# A nanobody interface with an HTH HARE-type domain

This site on the HTH HARE-type domain-containing protein from a Lentisphaerota bacterium poses a mixed chemical problem. An exposed helix offers glutamine, tyrosine and histidine side chains, with lysines and arginines around them. A binder has to cover that surface while compensating the polar groups for the water they lose.

Target sequence: MRCERPLRNLRTGKEFTSKTFIIPPPPKRSLFEVAVEVLRLAKMPMNTREIIEWAIELKLWQPTGTKTPEQTLYGAIHRENKTKEQPRIVRSDLKGKFIYAGE

Starting nanobody (VHH): QVQLQESGGGLVQAGGSLRLSCVASGRSISNDYMVWFRQAPGKERKFVAAIFDGETDYAESVKGRFTISRDNAKNTVHLQMNSLKPEDTAVYYCHSEDMYDGDEYWGKGTQVTVSS

Predicted starting complex, target first:
């Protein structure tokens, strides 16, 4: 899903001859939040490349072309595990693969 | 065959400085998650610092005193240790992790001893 138009001032008090509702785009989810959803849906261990491929296939995330999303996700997972008492993505028993550990 | 070799350890007085190096051979570590750990006798191995994708992270006990850096041209990671304390005495290990297949590599360690 892609909505590029900024949505602002739904009711600003400005004079309008007709009312046009601009639905704000949903907040962009971070790549980490997308990965949490992918792992929860897949219910299986995945490495970062697999997570990104699934995210694209499910239309939960689109590449921007300016970064290496696998590196971004990998770094975010490590930071989550280091800093959170209850990380939502953790290492699995399979080398290099991560699993959902929420709830 | 992949090898990580630490160097730069030794004996130093409290307040002194050391610079550790970890040179990799057999593969490029430029895209690896690189970590320094340390282990004091009879203790668990503890995280010291990490570098990945241009971002760094530090254990609270070393923040402001230690700096991790990477020299990809030399396939090397460094740990600059300033204002050393006796509590920093440990064997320091270099660790790498391949971000895709999860292969991990460990160096053999270099001893750092800080005398008071």
């Amino acid at each position: 899903m892609r909505c590029e138009r900024p949505l602002r001032n739904l009711r600003t008090g400005k004079e309008f001859t007709s009312k046009t509702f601009i639905i704000p785009p949903p907040p962009k989810r971070s790549l980490f939040e997308v990965a949490v959803e992918v792992l929860r849906l897949a219910k299986m261990p995945m490495n970062t490349r697999e997570i990104i491929e699934w995210a694209i296939e499910l239309k939960l995330w689109q590449p921007t072309g300016t970064k290496t999303p696998e590196q971004t996700l990998y770094g975010a997972i490590h930071r989550e595990n280091k800093t959170k008492e209850q990380p939502r993505i953790v290492r699995s028993d399979l080398k290099g693969k991560f699993i959902y550990a929420g709830e | 065959q992949v090898q990580l070799q630490e160097s730069g350890g030794g004996l130093v007085q409290a307040g002194g400085s050391l610079r550790l190096s970890c040179v990799a051979s057999g593969r490029s570590i430029s895209n690896d998650y690189m970590v320094w750990f340390r282990q004091a006798p009879g203790k668990e191995r503890k995280f010291v610092a990490a570098i990945f994708d241009g971002e760094t992270d530090y254990a609270e006990s070393v923040k402001g005193r230690f700096t991790i850096s990477r020299d990809n041209a030399k396939n090397t990671v460094h740990l600059q240790m300033n204002s050393l304390k006796p509590e920093d005495t440990a064997v320091y290990y270099c660790h790498s992790e391949d971000m895709y297949d999860g292969d991990e590599y460990w160096g053999k360690g270099t001893q750092v001893t800080v005398s008071s």

All structures and binding effects here are computational estimates that experiments would have to confirm. Residues are numbered sequentially along each chain, not by an antibody scheme. Each mutant is made from the best design so far and compared with it.

## CDR3 and the neighboring CDR2

M99P, in CDR3, is strongly disfavored by the calculation. The binder's Met99 lies against target Glu70, Gln71 and Tyr74, whereas the proline mutant cannot be placed reliably on the target. Proline has less reach and restricts the backbone, so it may both remove packing and distort the loop.

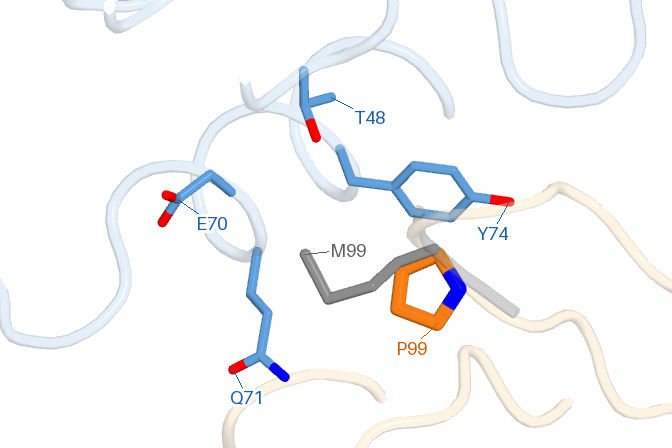
M99P, with the old side chain in gray, the new one in orange, and target Thr48, Glu70, Gln71 and Tyr74 in blue. Here and below, any dashes link polar atoms that lie close in one sampled model; only those that persist from model to model count as bonds in the text.

D53Q/G102T, spanning CDR2 and CDR3, ranks about the same and is not kept. Gln53 rests on target Gln71 as the aspartate does. Where Gly102 only grazes target Lys95 and Gly96, threonine hydrogen-bonds to target Arg91 and the Gly96 backbone, and nearby CDR3 residues gain contacts too. However, binder Asn31 loses its hydrogen bond to target Gln71, and binder Tyr100 lets go of target Asn47 and Arg49. The gains and losses plausibly cancel.

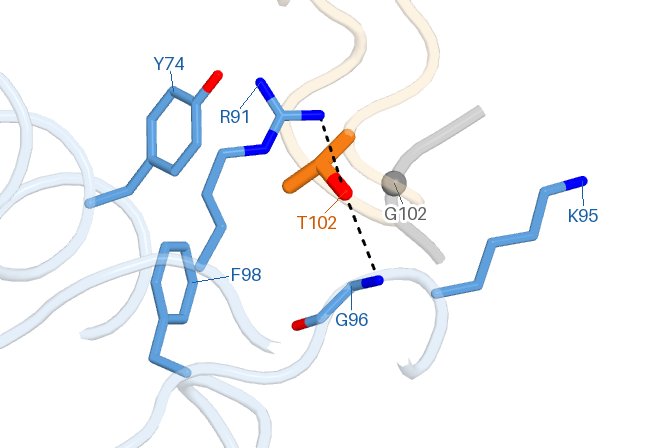
G102T beside target Arg91, Lys95 and Gly96.

With Y100Q in CDR3, predicted affinity decreases. Tyr100 packs against target Arg49 and Glu70 while its backbone hydrogen-bonds to target Asn47, but glutamine holds no lasting contact. Binder Met99 also leaves Glu70, and binder Asp57 shifts its salt bridge from target Lys82 to Arg79. A flat ring probably suits these long, charged side chains better than a flexible amide does, and Tyr100 stays.

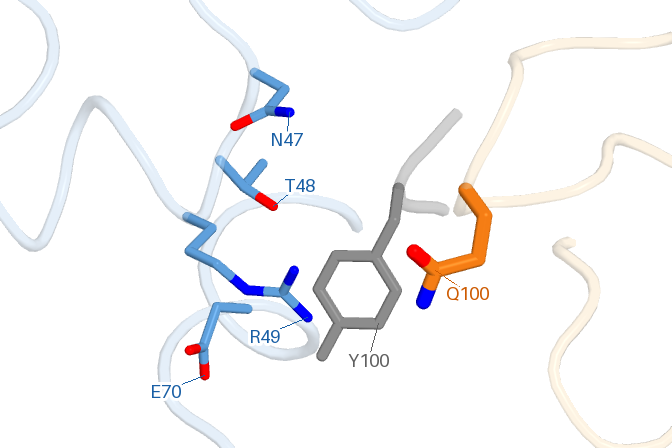
Y100Q with target Asn47, Arg49 and Glu70.

## The helix face around target Gln71 and Tyr74

N31T/M99I, in CDR1 and CDR3, ranks better and becomes the best design so far. Thr31 packs against target Gln71 in place of the asparagine's hydrogen bond. Ile99 keeps the methionine's contacts with target Gln71 and Tyr74, though not with Glu70 in this model. Binder Phe47 also parts from target Lys82, and binder Glu97 loses a hydrogen bond to target His78. Compact, branched side chains may cover the helix at a lower cost in flexibility, but neither mutation can be credited alone.

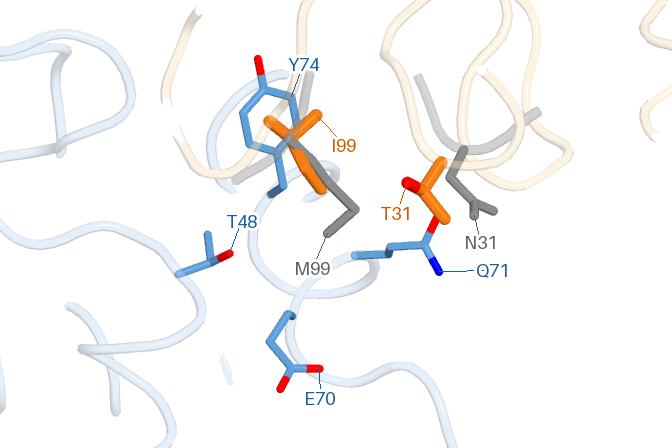
N31T/M99I with target Glu70, Gln71 and Tyr74.

For T31N/F52L, the predicted effect is strongly negative, and the pair is dropped. The restored Asn31 hardly reaches target Gln71. In CDR2, Phe52 covers target Gln71, Tyr74 and Gly75, and leucine gives up Gly75. Binder Glu55 loses a salt bridge to target Arg79, although binder Phe47 and Glu97 gain some packing. Looser coverage of the helix could explain the result, with either mutation or both responsible.

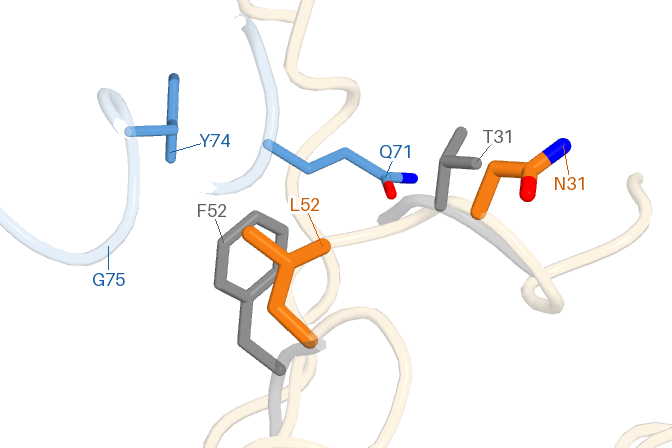
T31N/F52L facing target Gln71, Tyr74 and Gly75.

F52R/D101E ranks far worse and is also set aside. The mutant yields no trustworthy binding geometry, so only the old contacts offer clues. Phe52 sits on the target helix, while Asp101 in CDR3 merely brushes target Lys95 and Gly96. Arginine is the likelier cause, since it brings positive charge near target Arg79, but it is not tested alone.

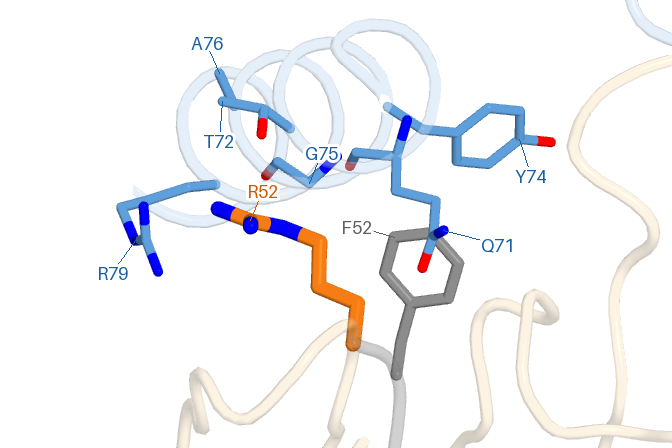
F52R with target Gln71, Tyr74, Gly75 and Arg79.

Predicted affinity decreases sharply with T31Y/I99T. Thr31 and Ile99 both lean on target Gln71, with Ile99 also meeting target Tyr74, and without them the complex cannot be modelled with confidence. Tyrosine may be too bulky at position 31, or threonine too small and polar at 99. Thr31 and Ile99 are retained.

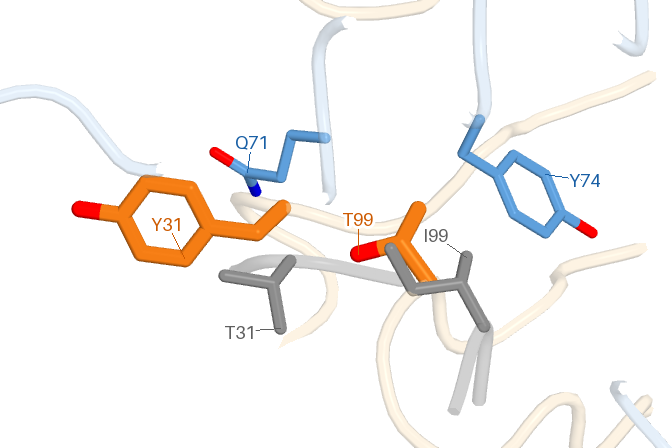
T31Y/I99T beside target Gln71 and Tyr74.

F52I is favored by the calculation and is carried forward. Isoleucine keeps the packing on target Gln71 and Tyr74 and releases Gly75. Around it, binder Tyr33 gains a hydrogen bond to target Lys82, binder Phe47 packs on that same lysine, and binder Asp53 hydrogen-bonds to target Thr68. Replacing the phenyl ring may let these neighbors settle more closely. Leucine touches the same target residues as isoleucine, so losing Gly75 cannot by itself explain the T31N/F52L result.

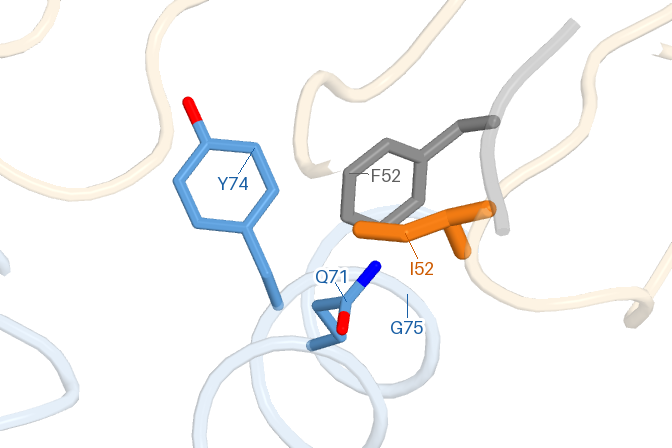
F52I against target Gln71, Tyr74 and Gly75.

I52Y leaves predicted affinity essentially unchanged, so Ile52 remains. Tyrosine exchanges the contacts with target Gln71 and Tyr74 for packing on Gly75 and a hydrogen bond to Arg79. The backbones of binder Asp53 and Ile99 gain hydrogen bonds to target Gln71 and Thr48, respectively, while binder Asp57 loses its salt bridge to target Lys82. This looks like a different arrangement of similar worth.

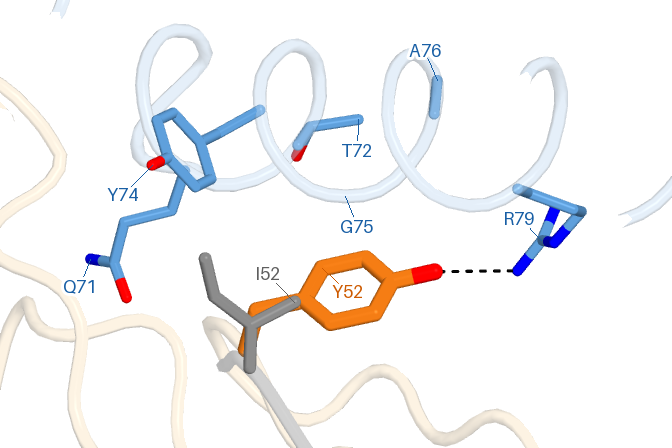
I52Y with target Gln71, Tyr74, Gly75 and Arg79.

The predicted effect of I52V is neutral, and it is not adopted. Valine, one carbon smaller, still meets target Gln71 but no longer Tyr74. A new hydrogen bond from the binder's Ile99 backbone to target Thr48 may make up the difference. Position 52 appears to accept quite different sizes.

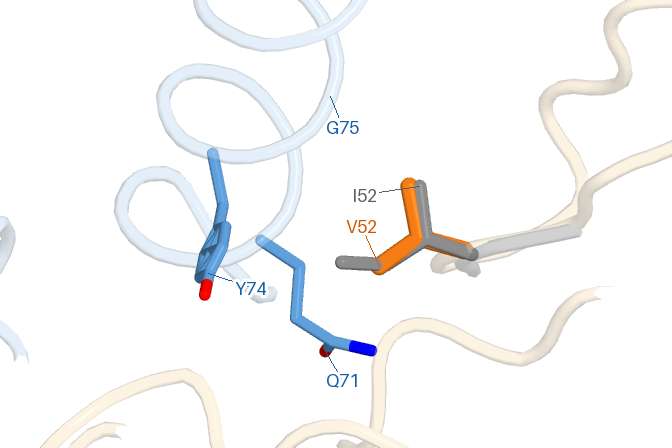
I52V near target Gln71, Tyr74 and Gly75.

## The polar rim and its charged residues

D53P, in CDR2, ranks far worse and is discarded. Proline still packs on target Gln71 but cannot make the aspartate's hydrogen bond to target Thr68, and the bond between binder Tyr33 and target Lys82 disappears too. Since glutamine is tolerated here in D53Q/G102T, proline's constraint on the loop backbone is a likelier cause than the loss of charge.

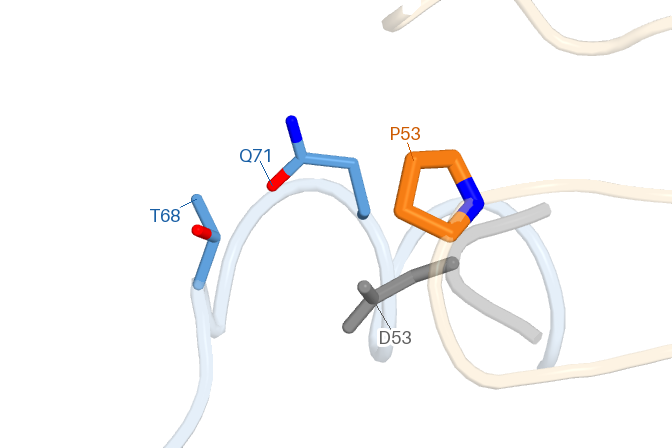
D53P beside target Thr68 and Gln71.

The calculation strongly disfavors D57Y, further along CDR2. Asp57 forms a salt bridge with target Lys82, whereas tyrosine packs on target Arg79 and hydrogen-bonds to it. Binder Tyr33 again loses its bond to Lys82. A small acid seems to suit this basic patch better than a large neutral ring, even one that finds contacts of its own, and Asp57 stays.

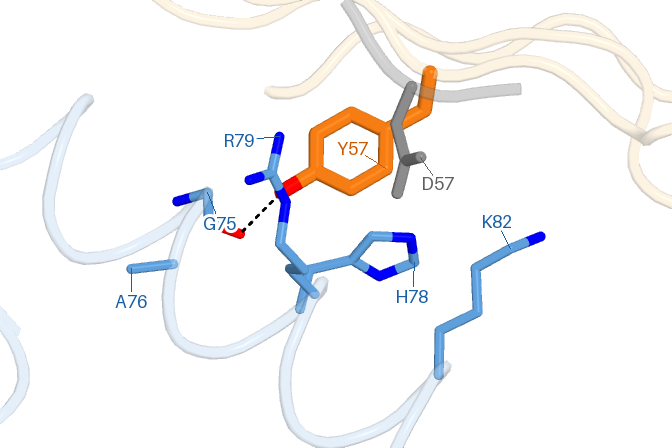
D57Y with target His78, Arg79 and Lys82.

Y33W/E97G, in CDR1 and CDR3, has a large negative predicted effect and is not kept. Tyr33 lies on target Tyr74 and His78 and hydrogen-bonds to Lys82. In the best design so far, Glu97 hydrogen-bonds to the same tyrosine and histidine and forms a salt bridge with target Arg91. No dependable pose emerges for the mutant. Tryptophan adds bulk and lacks the hydroxyl, while glycine removes the acid entirely, so either could break this network.

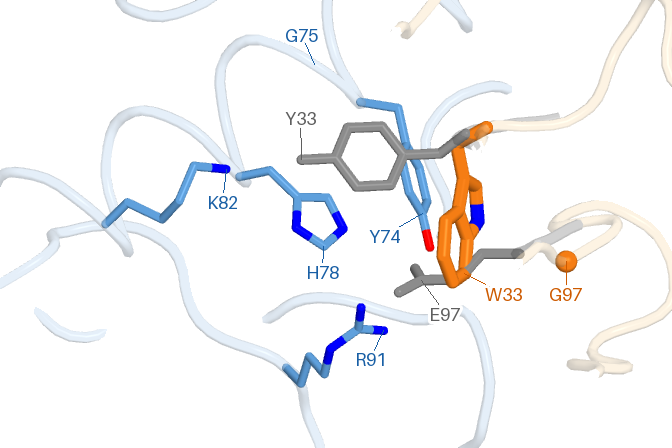
Y33W/E97G laid onto the earlier design's pose, with target Tyr74, His78, Lys82 and Arg91.

I52V/D53G ranks level with the best design so far, which stays in place. Val52 again packs only on target Gln71, and Gly53 loses the hydrogen bond to target Thr68 and most of its contact with Gln71. As I52V alone is neutral, the Asp53 side chain appears dispensable. That supports reading the proline penalty as a backbone effect.

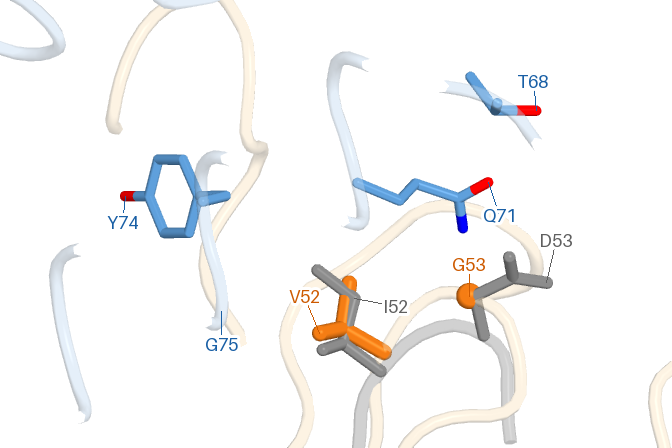
I52V/D53G with target Thr68, Gln71 and Tyr74.

With I52Y/Y100H, predicted affinity holds steady, and neither mutation is taken up. Tyr52 again turns to target Gly75 and Arg79. His100 preserves the backbone hydrogen bond to target Asn47 and the packing on Arg49, but not the contact with Glu70. Given that I52Y alone is neutral, histidine seems an adequate substitute where glutamine is not, which suggests that a flat ring is what matters at position 100.

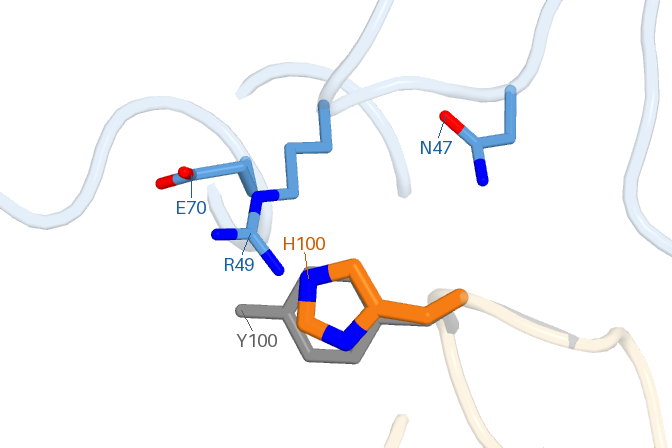
Y100H beside target Asn47, Arg49 and Glu70.

D98E/D101E, both in CDR3, increases predicted affinity and is kept. Each side chain grows by one methylene and keeps its charge. Before and after, binder residue 98 only skims target Tyr74, and residue 101 scarcely reaches target Lys95 and Gly96, so direct contacts do not explain the gain. Longer-range attraction to the basic surface or a change in loop shape is possible, and the two mutations' shares are unknown.

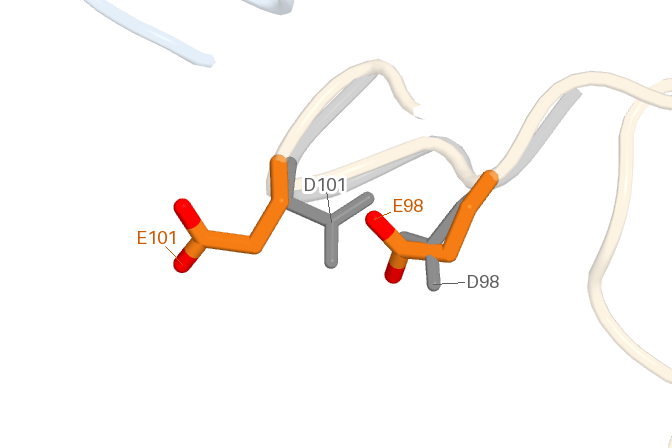
D98E/D101E, with no target residue close enough to be drawn.

## The assembled interface

The best design overall is N31T/F52I/D98E/M99I/D101E. It ranks far better than the starting nanobody, and its interface is predicted with confidence.

Final sequence: QVQLQESGGGLVQAGGSLRLSCVASGRSISTDYMVWFRQAPGKERKFVAAIIDGETDYAESVKGRFTISRDNAKNTVHLQMNSLKPEDTAVYYCHSEEIYEGDEYWGKGTQVTVSS

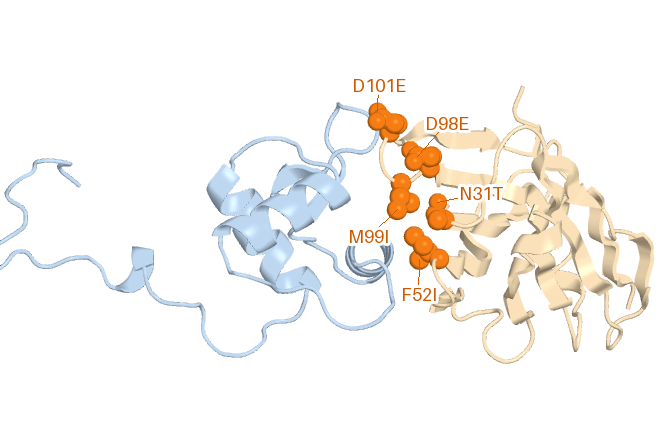
The final complex, with the target in pale blue, the binder in pale orange and the side chains that differ from the start as orange spheres.

The predictions favor close packing on target Gln71 and Tyr74, supplied by the binder's Thr31 and Ile99 as a pair and by Ile52, where valine or tyrosine does about as well. At binder position 100 they favor an aromatic ring, tyrosine or histidine, against target Arg49. Binder Tyr33 and Glu97, which engage target Tyr74 and His78, are best kept together.

Around this center, the predictions favor acids facing the target's basic residues. In the final model, binder Asp57 pairs with target Arg79 and Lys82, and binder Glu55, Glu97 and Asp103 pair with target Lys67, Arg91 and Lys95, respectively, although only Asp57 is tested alone. Glutamates at binder positions 98 and 101 are jointly preferred to aspartates, while position 53 seems to need little from its side chain.

The calculations argue against proline at binder position 53 or 99, glutamine at 100 and tyrosine at 57. Evidence from double mutants also advises caution with arginine or leucine at 52, tyrosine at 31 and threonine at 99. Added hydrogen bonds need not raise predicted affinity when other contacts are lost in exchange.